Client: The target is an mRNA interferase from the Terrabacteria group, possibly just one domain: MTDDAPSLQRGAIVWVDLDPTAGREQRGTRPALVVSSTDYLSSVRDLAIVVPLTSVDRRWPHHVLVEGERTGLARSSFAMTEQPRTISTTRIARRTGTAGTDTMRHVDQWLRDFLGRGRERL

The starting binder is a nanobody: DVQLVESGGGLVQPGGSLRLSCAASGFTSSILFMGWFRQAPGKEREFIGGIVSSTGRTYYAVSVKGRFTISRDNSKNTLYLQMNSLRPEDTAVYYCAALARGPGNPLGFVDYWGQGTLVTVSS

Predicted complex (target, then binder):
Amino acid sequence: MTDDAPSLQRGAIVWVDLDPTAGREQRGTRPALVVSSTDYLSSVRDLAIVVPLTSVDRRWPHHVLVEGERTGLARSSFAMTEQPRTISTTRIARRTGTAGTDTMRHVDQWLRDFLGRGRERL
Amino acid sequence: DVQLVESGGGLVQPGGSLRLSCAASGFTSSILFMGWFRQAPGKEREFIGGIVSSTGRTYYAVSVKGRFTISRDNSKNTLYLQMNSLRPEDTAVYYCAALARGPGNPLGFVDYWGQGTLVTVSS
């Protein structure tokens, strides 16, 4: 018997139970963007690294608009790249779609700047 | 109380320069990102530039790159915006903003805003 759902992959848009003690938009089940690599996900199957999404446009450059042909999102949503989180995959309630390549590139740029060495300047 | 206080706005001729300051006080946790926005009448608030506190990496909107420079004084917890080669389209209220952990919810992030300082570029 094969797994009924597609394997979780980088760029997947999922709904998860995030810690309800976080800020206003962190309460309850919220959409999130999977940013861990597909290799990581296949090797460490019980964990995913995600960034939460918000429908509120605060116009920060590190809140990256999530675009793609099949995101499955009802409203414009922004990836809050300053808030990456490791979650148990058991907290994933459903998958709604996938972010596009350009979105993932912008998210990656901000994650590098917050979590590691920045890009070479100029 | 958390405060961001902008100063340095005023009237300047096209081609001129201004330096804005933003003094941050009352933060009990680290500021993650700090920057400048502006809003002209009838337009949406626009990000101008900012700095990642941990790395010092700076970012600029395309509209101001090469003309505006962000710097900070770590000893005074102050962010600066040096604006050169000013144009009439730079006329706006300029806001200092900071992203930091909120009081009472140490796992959440909150954006804090100053009251704004008016910059008018006119001949």

How does it sit?

Consultant: Numbering runs sequentially along each chain, with no antibody scheme. The binder's Phe33, Phe37, Phe47 and Ala97 gather around the target loop from Arg59 to His62, while its Glu44 and Asp111 form salt bridges with target Arg59 and Arg58. In CDR2, Val52, Arg57 and Tyr59 meet a target helix carrying Trp110, Asp113 and Phe114. All structures and binding effects here are computed and would need experimental confirmation.

Client: In the first trial, is p.Arg57Thr predicted to be the better binder?

Consultant: No, it is predicted comparable, so the start remains the reference, our best design so far. Binder Arg57 forms a salt bridge with target Asp113, whereas threonine only grazes Asp113 and Arg117. The bridge seems dispensable in this pose.

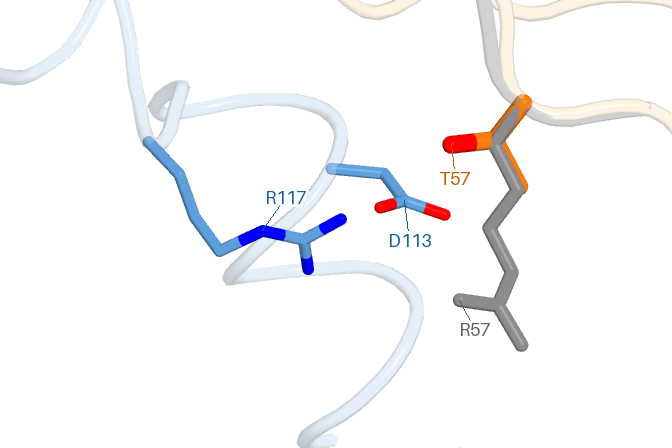
The p.Arg57Thr site, with the old binder laid onto the new pose, the old side chain gray, the new orange, and target Asp113 and Arg117 blue. The close-ups each come from a single predicted structure, whose polar contacts are dashed; a bond that most other predictions lack is treated as absent in the text.

Client: Does p.Ser54Arg + p.Asp111Tyr hurt predicted binding?

Consultant: No, it helps, and this becomes the reference. In CDR2, Arg54 hydrogen-bonds to the backbone of target Gly116 and Arg119, where serine had no stable contact. In CDR3, Tyr111 gives up the bridge to target Arg58, but lies against Trp60 and His62 and hydrogen-bonds to His62, His63 and Glu82. The pose shifts, and binder Thr55 gains a hydrogen bond to target Asp113. This trial cannot apportion credit between the mutations.

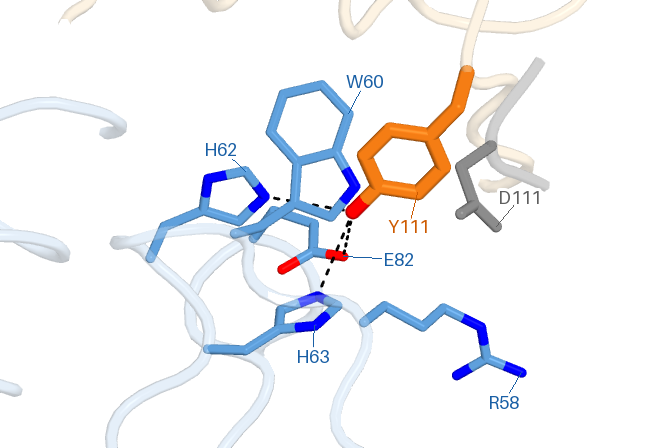
The p.Asp111Tyr site with target Arg58, Trp60, His62, His63 and Glu82.

Client: How does binding shift, if at all, with p.Val52Lys + p.Tyr59Trp?

Consultant: It is predicted to shift far downward. In the reference, both binder residues touch target Trp110 and Asp113. The variant cannot be placed reliably, so its contacts are unknown. A charge and a larger ring may be too much for this patch, but either could be responsible.

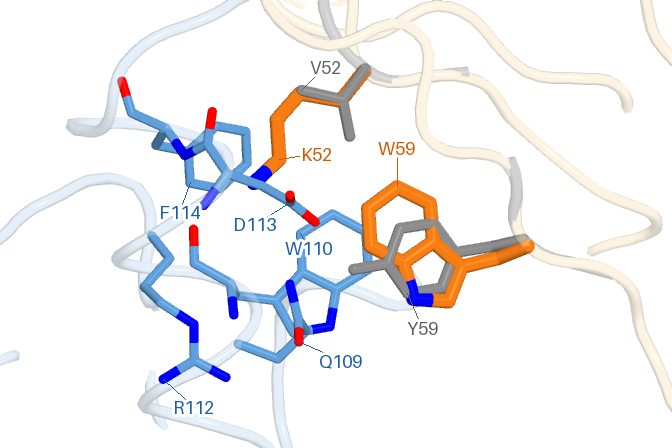
The p.Val52Lys + p.Tyr59Trp variant laid onto the earlier pose, with target Trp110, Asp113 and Phe114.

Client: Is p.Arg57Leu predicted to bind better?

Consultant: No, predicted worse. Binder Arg57 rests on target Gln109 and pairs with Asp113, which uncharged leucine merely brushes. Binder Thr55 also loses its hydrogen bond to Asp113. Arginine may now support a polar network that the starting pose lacked.

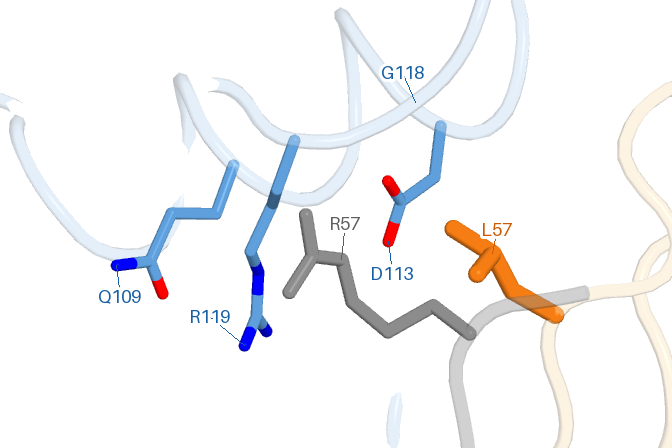
The p.Arg57Leu site with target Gln109, Asp113, Gly118 and Arg119.

Client: Does p.Gly102Arg hurt binding?

Consultant: No, it is predicted to help, and it joins the reference. Neither glycine nor arginine at this CDR3 position keeps a hold on the target, so the contacts do not explain the gain.

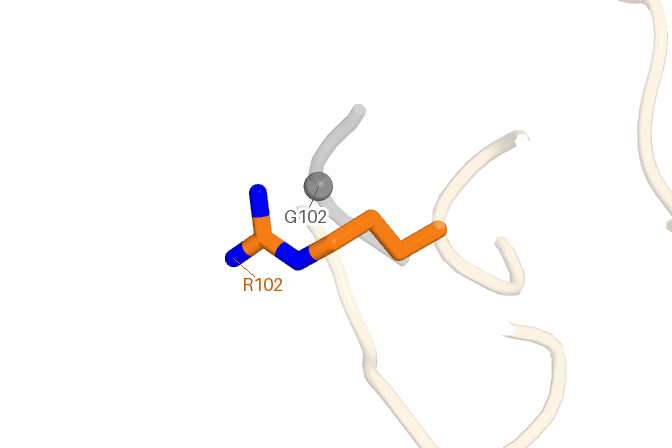
The p.Gly102Arg site, with no target residue near enough to draw.

Client: Can you tell me whether binding shifts with p.Thr55Asp?

Consultant: Predicted binding drops sharply. Binder Thr55 hydrogen-bonds to target Asp113, and aspartate instead puts two negative charges close together, which probably repel. Binder Arg54 loses some of its grip, and the salt bridge from binder Glu44 to target Arg59 goes too.

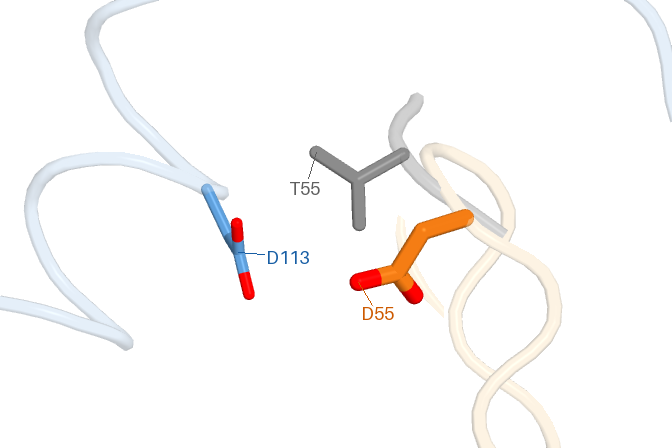
The p.Thr55Asp site with target Asp113.

Client: Is p.Arg54Ser expected to be the better binder?

Consultant: No, predicted comparable, so Arg54 stays. Serine keeps a hydrogen bond to the backbone of target Asp113 but drops the contacts with Arg112 and Gly116. Since this reversal costs little, Tyr111 probably accounts for the earlier paired gain.

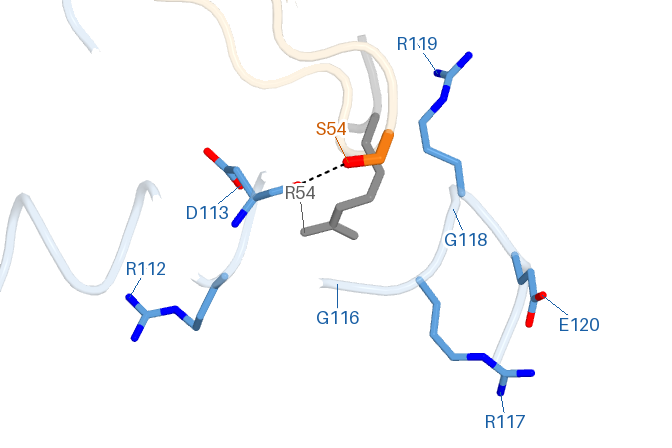
The p.Arg54Ser site with target Arg112, Asp113 and Gly116.

Client: Does p.Ile31Phe + p.Ser53Asn hurt binding?

Consultant: No, predicted binding is essentially unchanged, and neither mutation is kept. These CDR1 and CDR2 positions make no lasting target contact before or after, which may explain their tolerance.

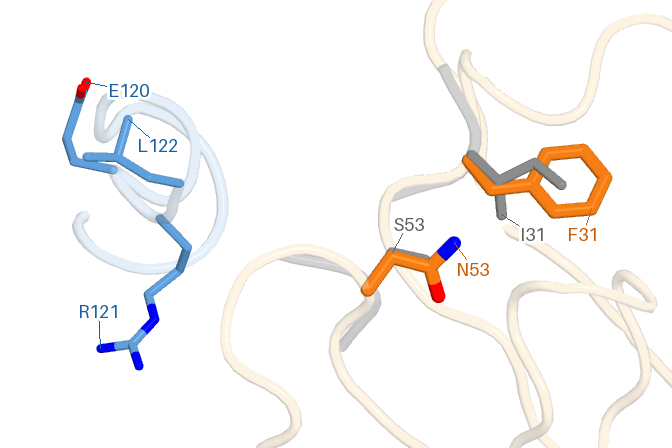
The p.Ile31Phe + p.Ser53Asn sites with target Glu120, Arg121 and Leu122.

Client: Which way, if any, does p.Tyr59Val move binding?

Consultant: Upward in the prediction, making this the reference. Valine sits against target Pro61 and Trp110, just as tyrosine does. A compact hydrophobic side chain may fit those rings more comfortably, though the unchanged partners leave the reason uncertain.

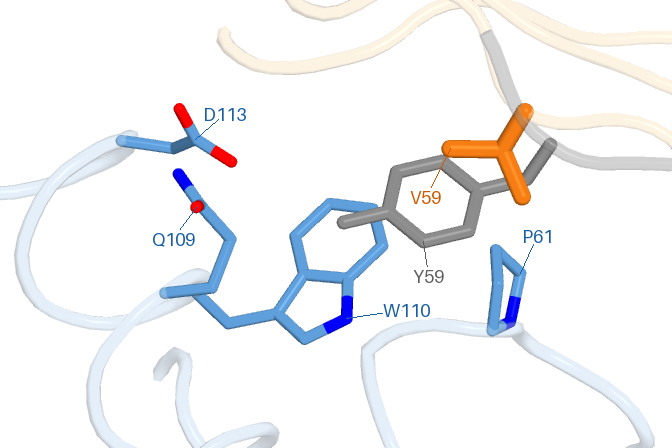
The p.Tyr59Val site with target Pro61 and Trp110.

Client: Is p.Arg57Asn predicted to improve on that reference?

Consultant: No, predicted worse. Asparagine hydrogen-bonds to target Asp113 but gives up the salt bridge and the contact with Gln109. As with leucine, binder Thr55 loses its own bond to Asp113, again suggesting that arginine supports its neighbour in this pose.

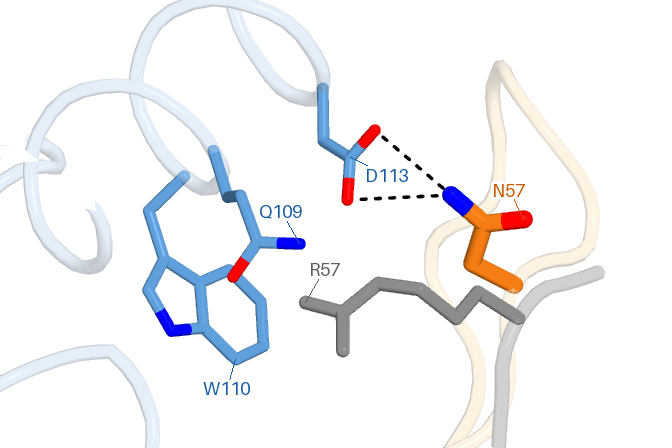
The p.Arg57Asn site with target Gln109, Trp110 and Asp113.

Client: With Val59 in the binder, does p.Arg54Ser hurt binding?

Consultant: No, computed binding is again about the same, and the reference stands. Arginine bonds to the backbone of target Arg112, Asp113 and Gly116, while serine reaches only Asp113. The extra bonds apparently add little, perhaps because water can replace them.

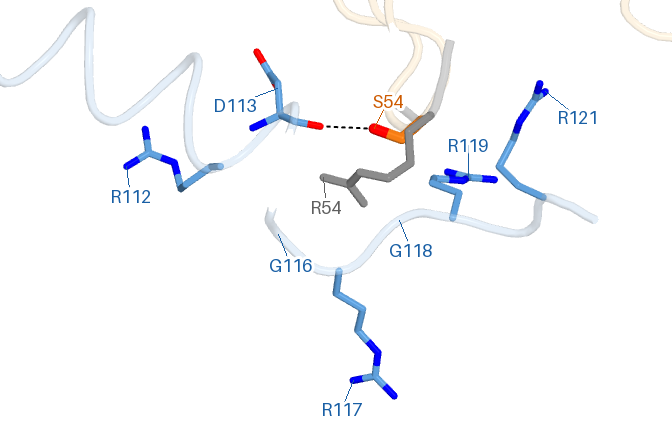
The p.Arg54Ser site with target Arg112, Asp113, Gly116 and Arg117.

Client: How does binding respond, if at all, to p.Arg54Lys + p.Leu99Ile?

Consultant: It is predicted to fall. Lys54 retains only the backbone bond to target Gly116. In CDR3, Leu99 touches target His62, Glu82 and Phe114, whereas isoleucine, branching nearer the backbone, meets Trp60 and His62. Since position 54 tolerates serine, Ile99 is the likelier cause, but it is not isolated.

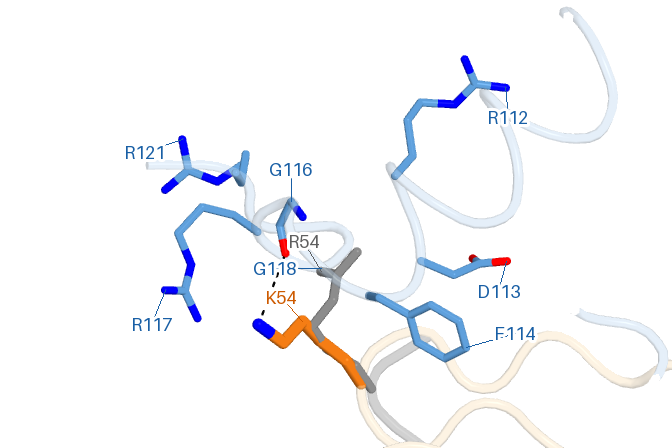
The p.Arg54Lys site with target Arg112, Asp113 and Gly116.

Client: Is p.Thr55Ser + p.Tyr111Gly predicted to be the stronger binder?

Consultant: No, predicted weaker. Ser55 preserves the hydrogen bond to target Asp113. Gly111 hardly reaches target Trp60 and loses the bonds to His62, His63 and Glu82, while binder Leu99 trades target Phe114 for Trp60. Removing the tyrosine plausibly dominates, although serine may contribute.

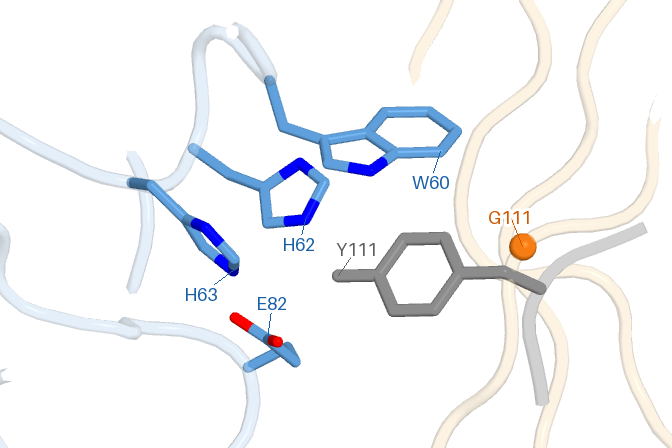
The p.Tyr111Gly site with target Trp60, His62, His63 and Glu82.

Client: Does p.Arg54Glu hurt binding?

Consultant: No, modelled binding is essentially unchanged, and Arg54 is retained. Glutamate loses the backbone hydrogen bonds but still touches target Gly116, and binder Thr55 adds packing against target Asp113 and Gly118. Positive charge seems unnecessary at position 54.

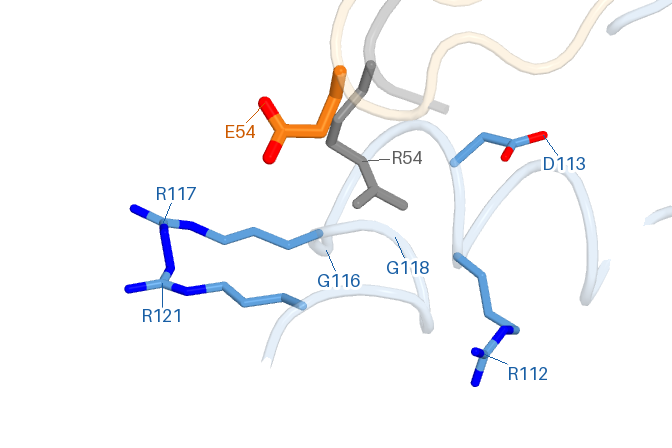
The p.Arg54Glu site with target Arg112, Asp113, Gly116 and Gly118.

Client: Could you tell me how binding shifts, if it does, with p.Thr55Arg + p.Val59Ile?

Consultant: The predicted shift is downward. Arg55 gains a salt bridge to target Asp113 and bonds to Arg117 and Arg119, but binder Arg54 loses its bonds to target Arg112 and Asp113. Ile59 keeps target Trp110 and loses Pro61. Either larger side chain might disturb the fit, so a new salt bridge is no guarantee of improvement.

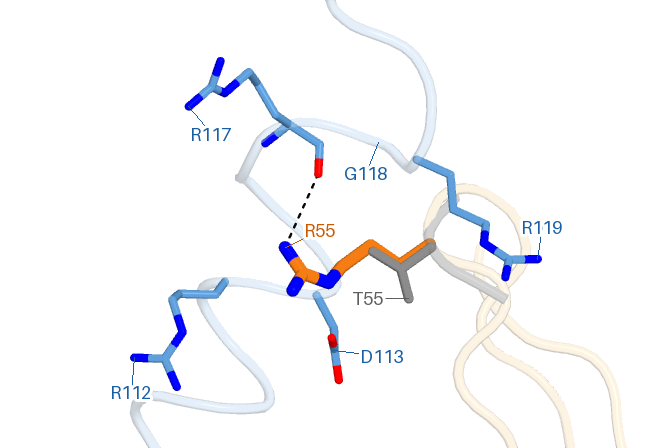
The p.Thr55Arg site with target Arg112, Asp113, Arg117 and Arg119.

Client: Is p.Leu32Tyr predicted to bind better?

Consultant: No, predicted worse. Both side chains at this CDR1 position lie against target Phe114. Binder Tyr111 gains packing with target His62, but binder Thr55 loses its bond to target Asp113. The bulkier ring may nudge CDR2 out of place along the helix.

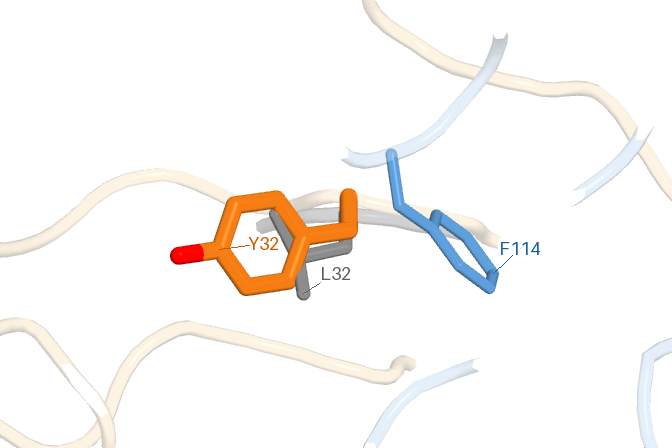
The p.Leu32Tyr site with target Phe114.

Client: Does p.Arg54His + p.Thr55Tyr hurt binding?

Consultant: Yes, it hurts predicted binding. His54 keeps none of arginine's contacts. Tyr55 spreads over target Asp113, Arg117 and Gly118 and bonds to the backbone of Arg112 and Arg117, but lacks threonine's hydrogen bond to Asp113. Position 55 may prefer a small hydroxyl side chain, though the two effects cannot be separated.

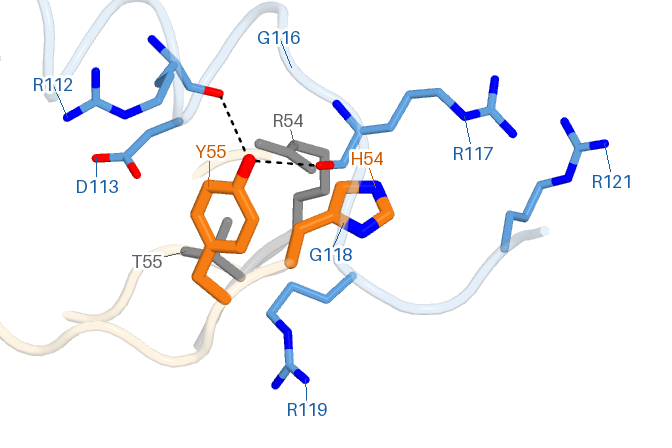
The p.Arg54His + p.Thr55Tyr sites with target Arg112, Asp113, Gly116, Arg117 and Gly118.

Client: Which design comes out best overall?

Consultant: The one carrying p.Ser54Arg + p.Tyr59Val + p.Gly102Arg + p.Asp111Tyr. It is predicted to bind far better than the start, with moderate confidence in the modelled interface. Its sequence is: DVQLVESGGGLVQPGGSLRLSCAASGFTSSILFMGWFRQAPGKEREFIGGIVSRTGRTVYAVSVKGRFTISRDNSKNTLYLQMNSLRPEDTAVYYCAALARRPGNPLGFVYYWGQGTLVTVSS

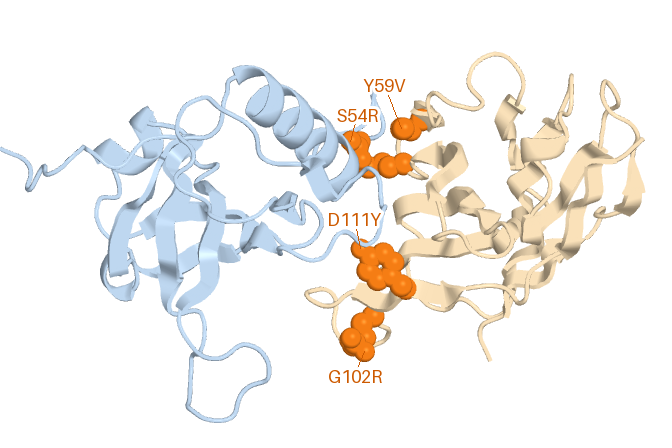
The whole final complex, with the target pale blue, the binder pale orange and the side chains that differ from the start as orange spheres.

Client: What does this target want from a binder?

Consultant: The predictions favor covering two patches. At the target's Trp60 loop, binder Phe33, Phe37, Phe47 and Trp113 supply aromatic packing, and Glu44 pairs with target Arg59. Tyrosine appears to suit binder position 111, offering a ring for target Trp60 and hydrogen bonds to His62, His63 and Glu82.

At the helix, they favor modest hydrophobic side chains: binder Val52 and Val59 against target Trp110, and binder Leu32 and Leu99 against target Phe114. Target Asp113 is best served by a small hydrogen-bond donor at binder position 55 and arginine at 57. Binder position 54 accepts arginine, serine or glutamate, and Arg102 is favored for no visible reason.

In the binder, the predictions argue against aspartate at 55, leucine or asparagine at 57, and tyrosine at 32. Paired mutations also suggest, less certainly, avoiding lysine at 52, bulk at 55 or 59, isoleucine at 99, and loss of the ring at 111.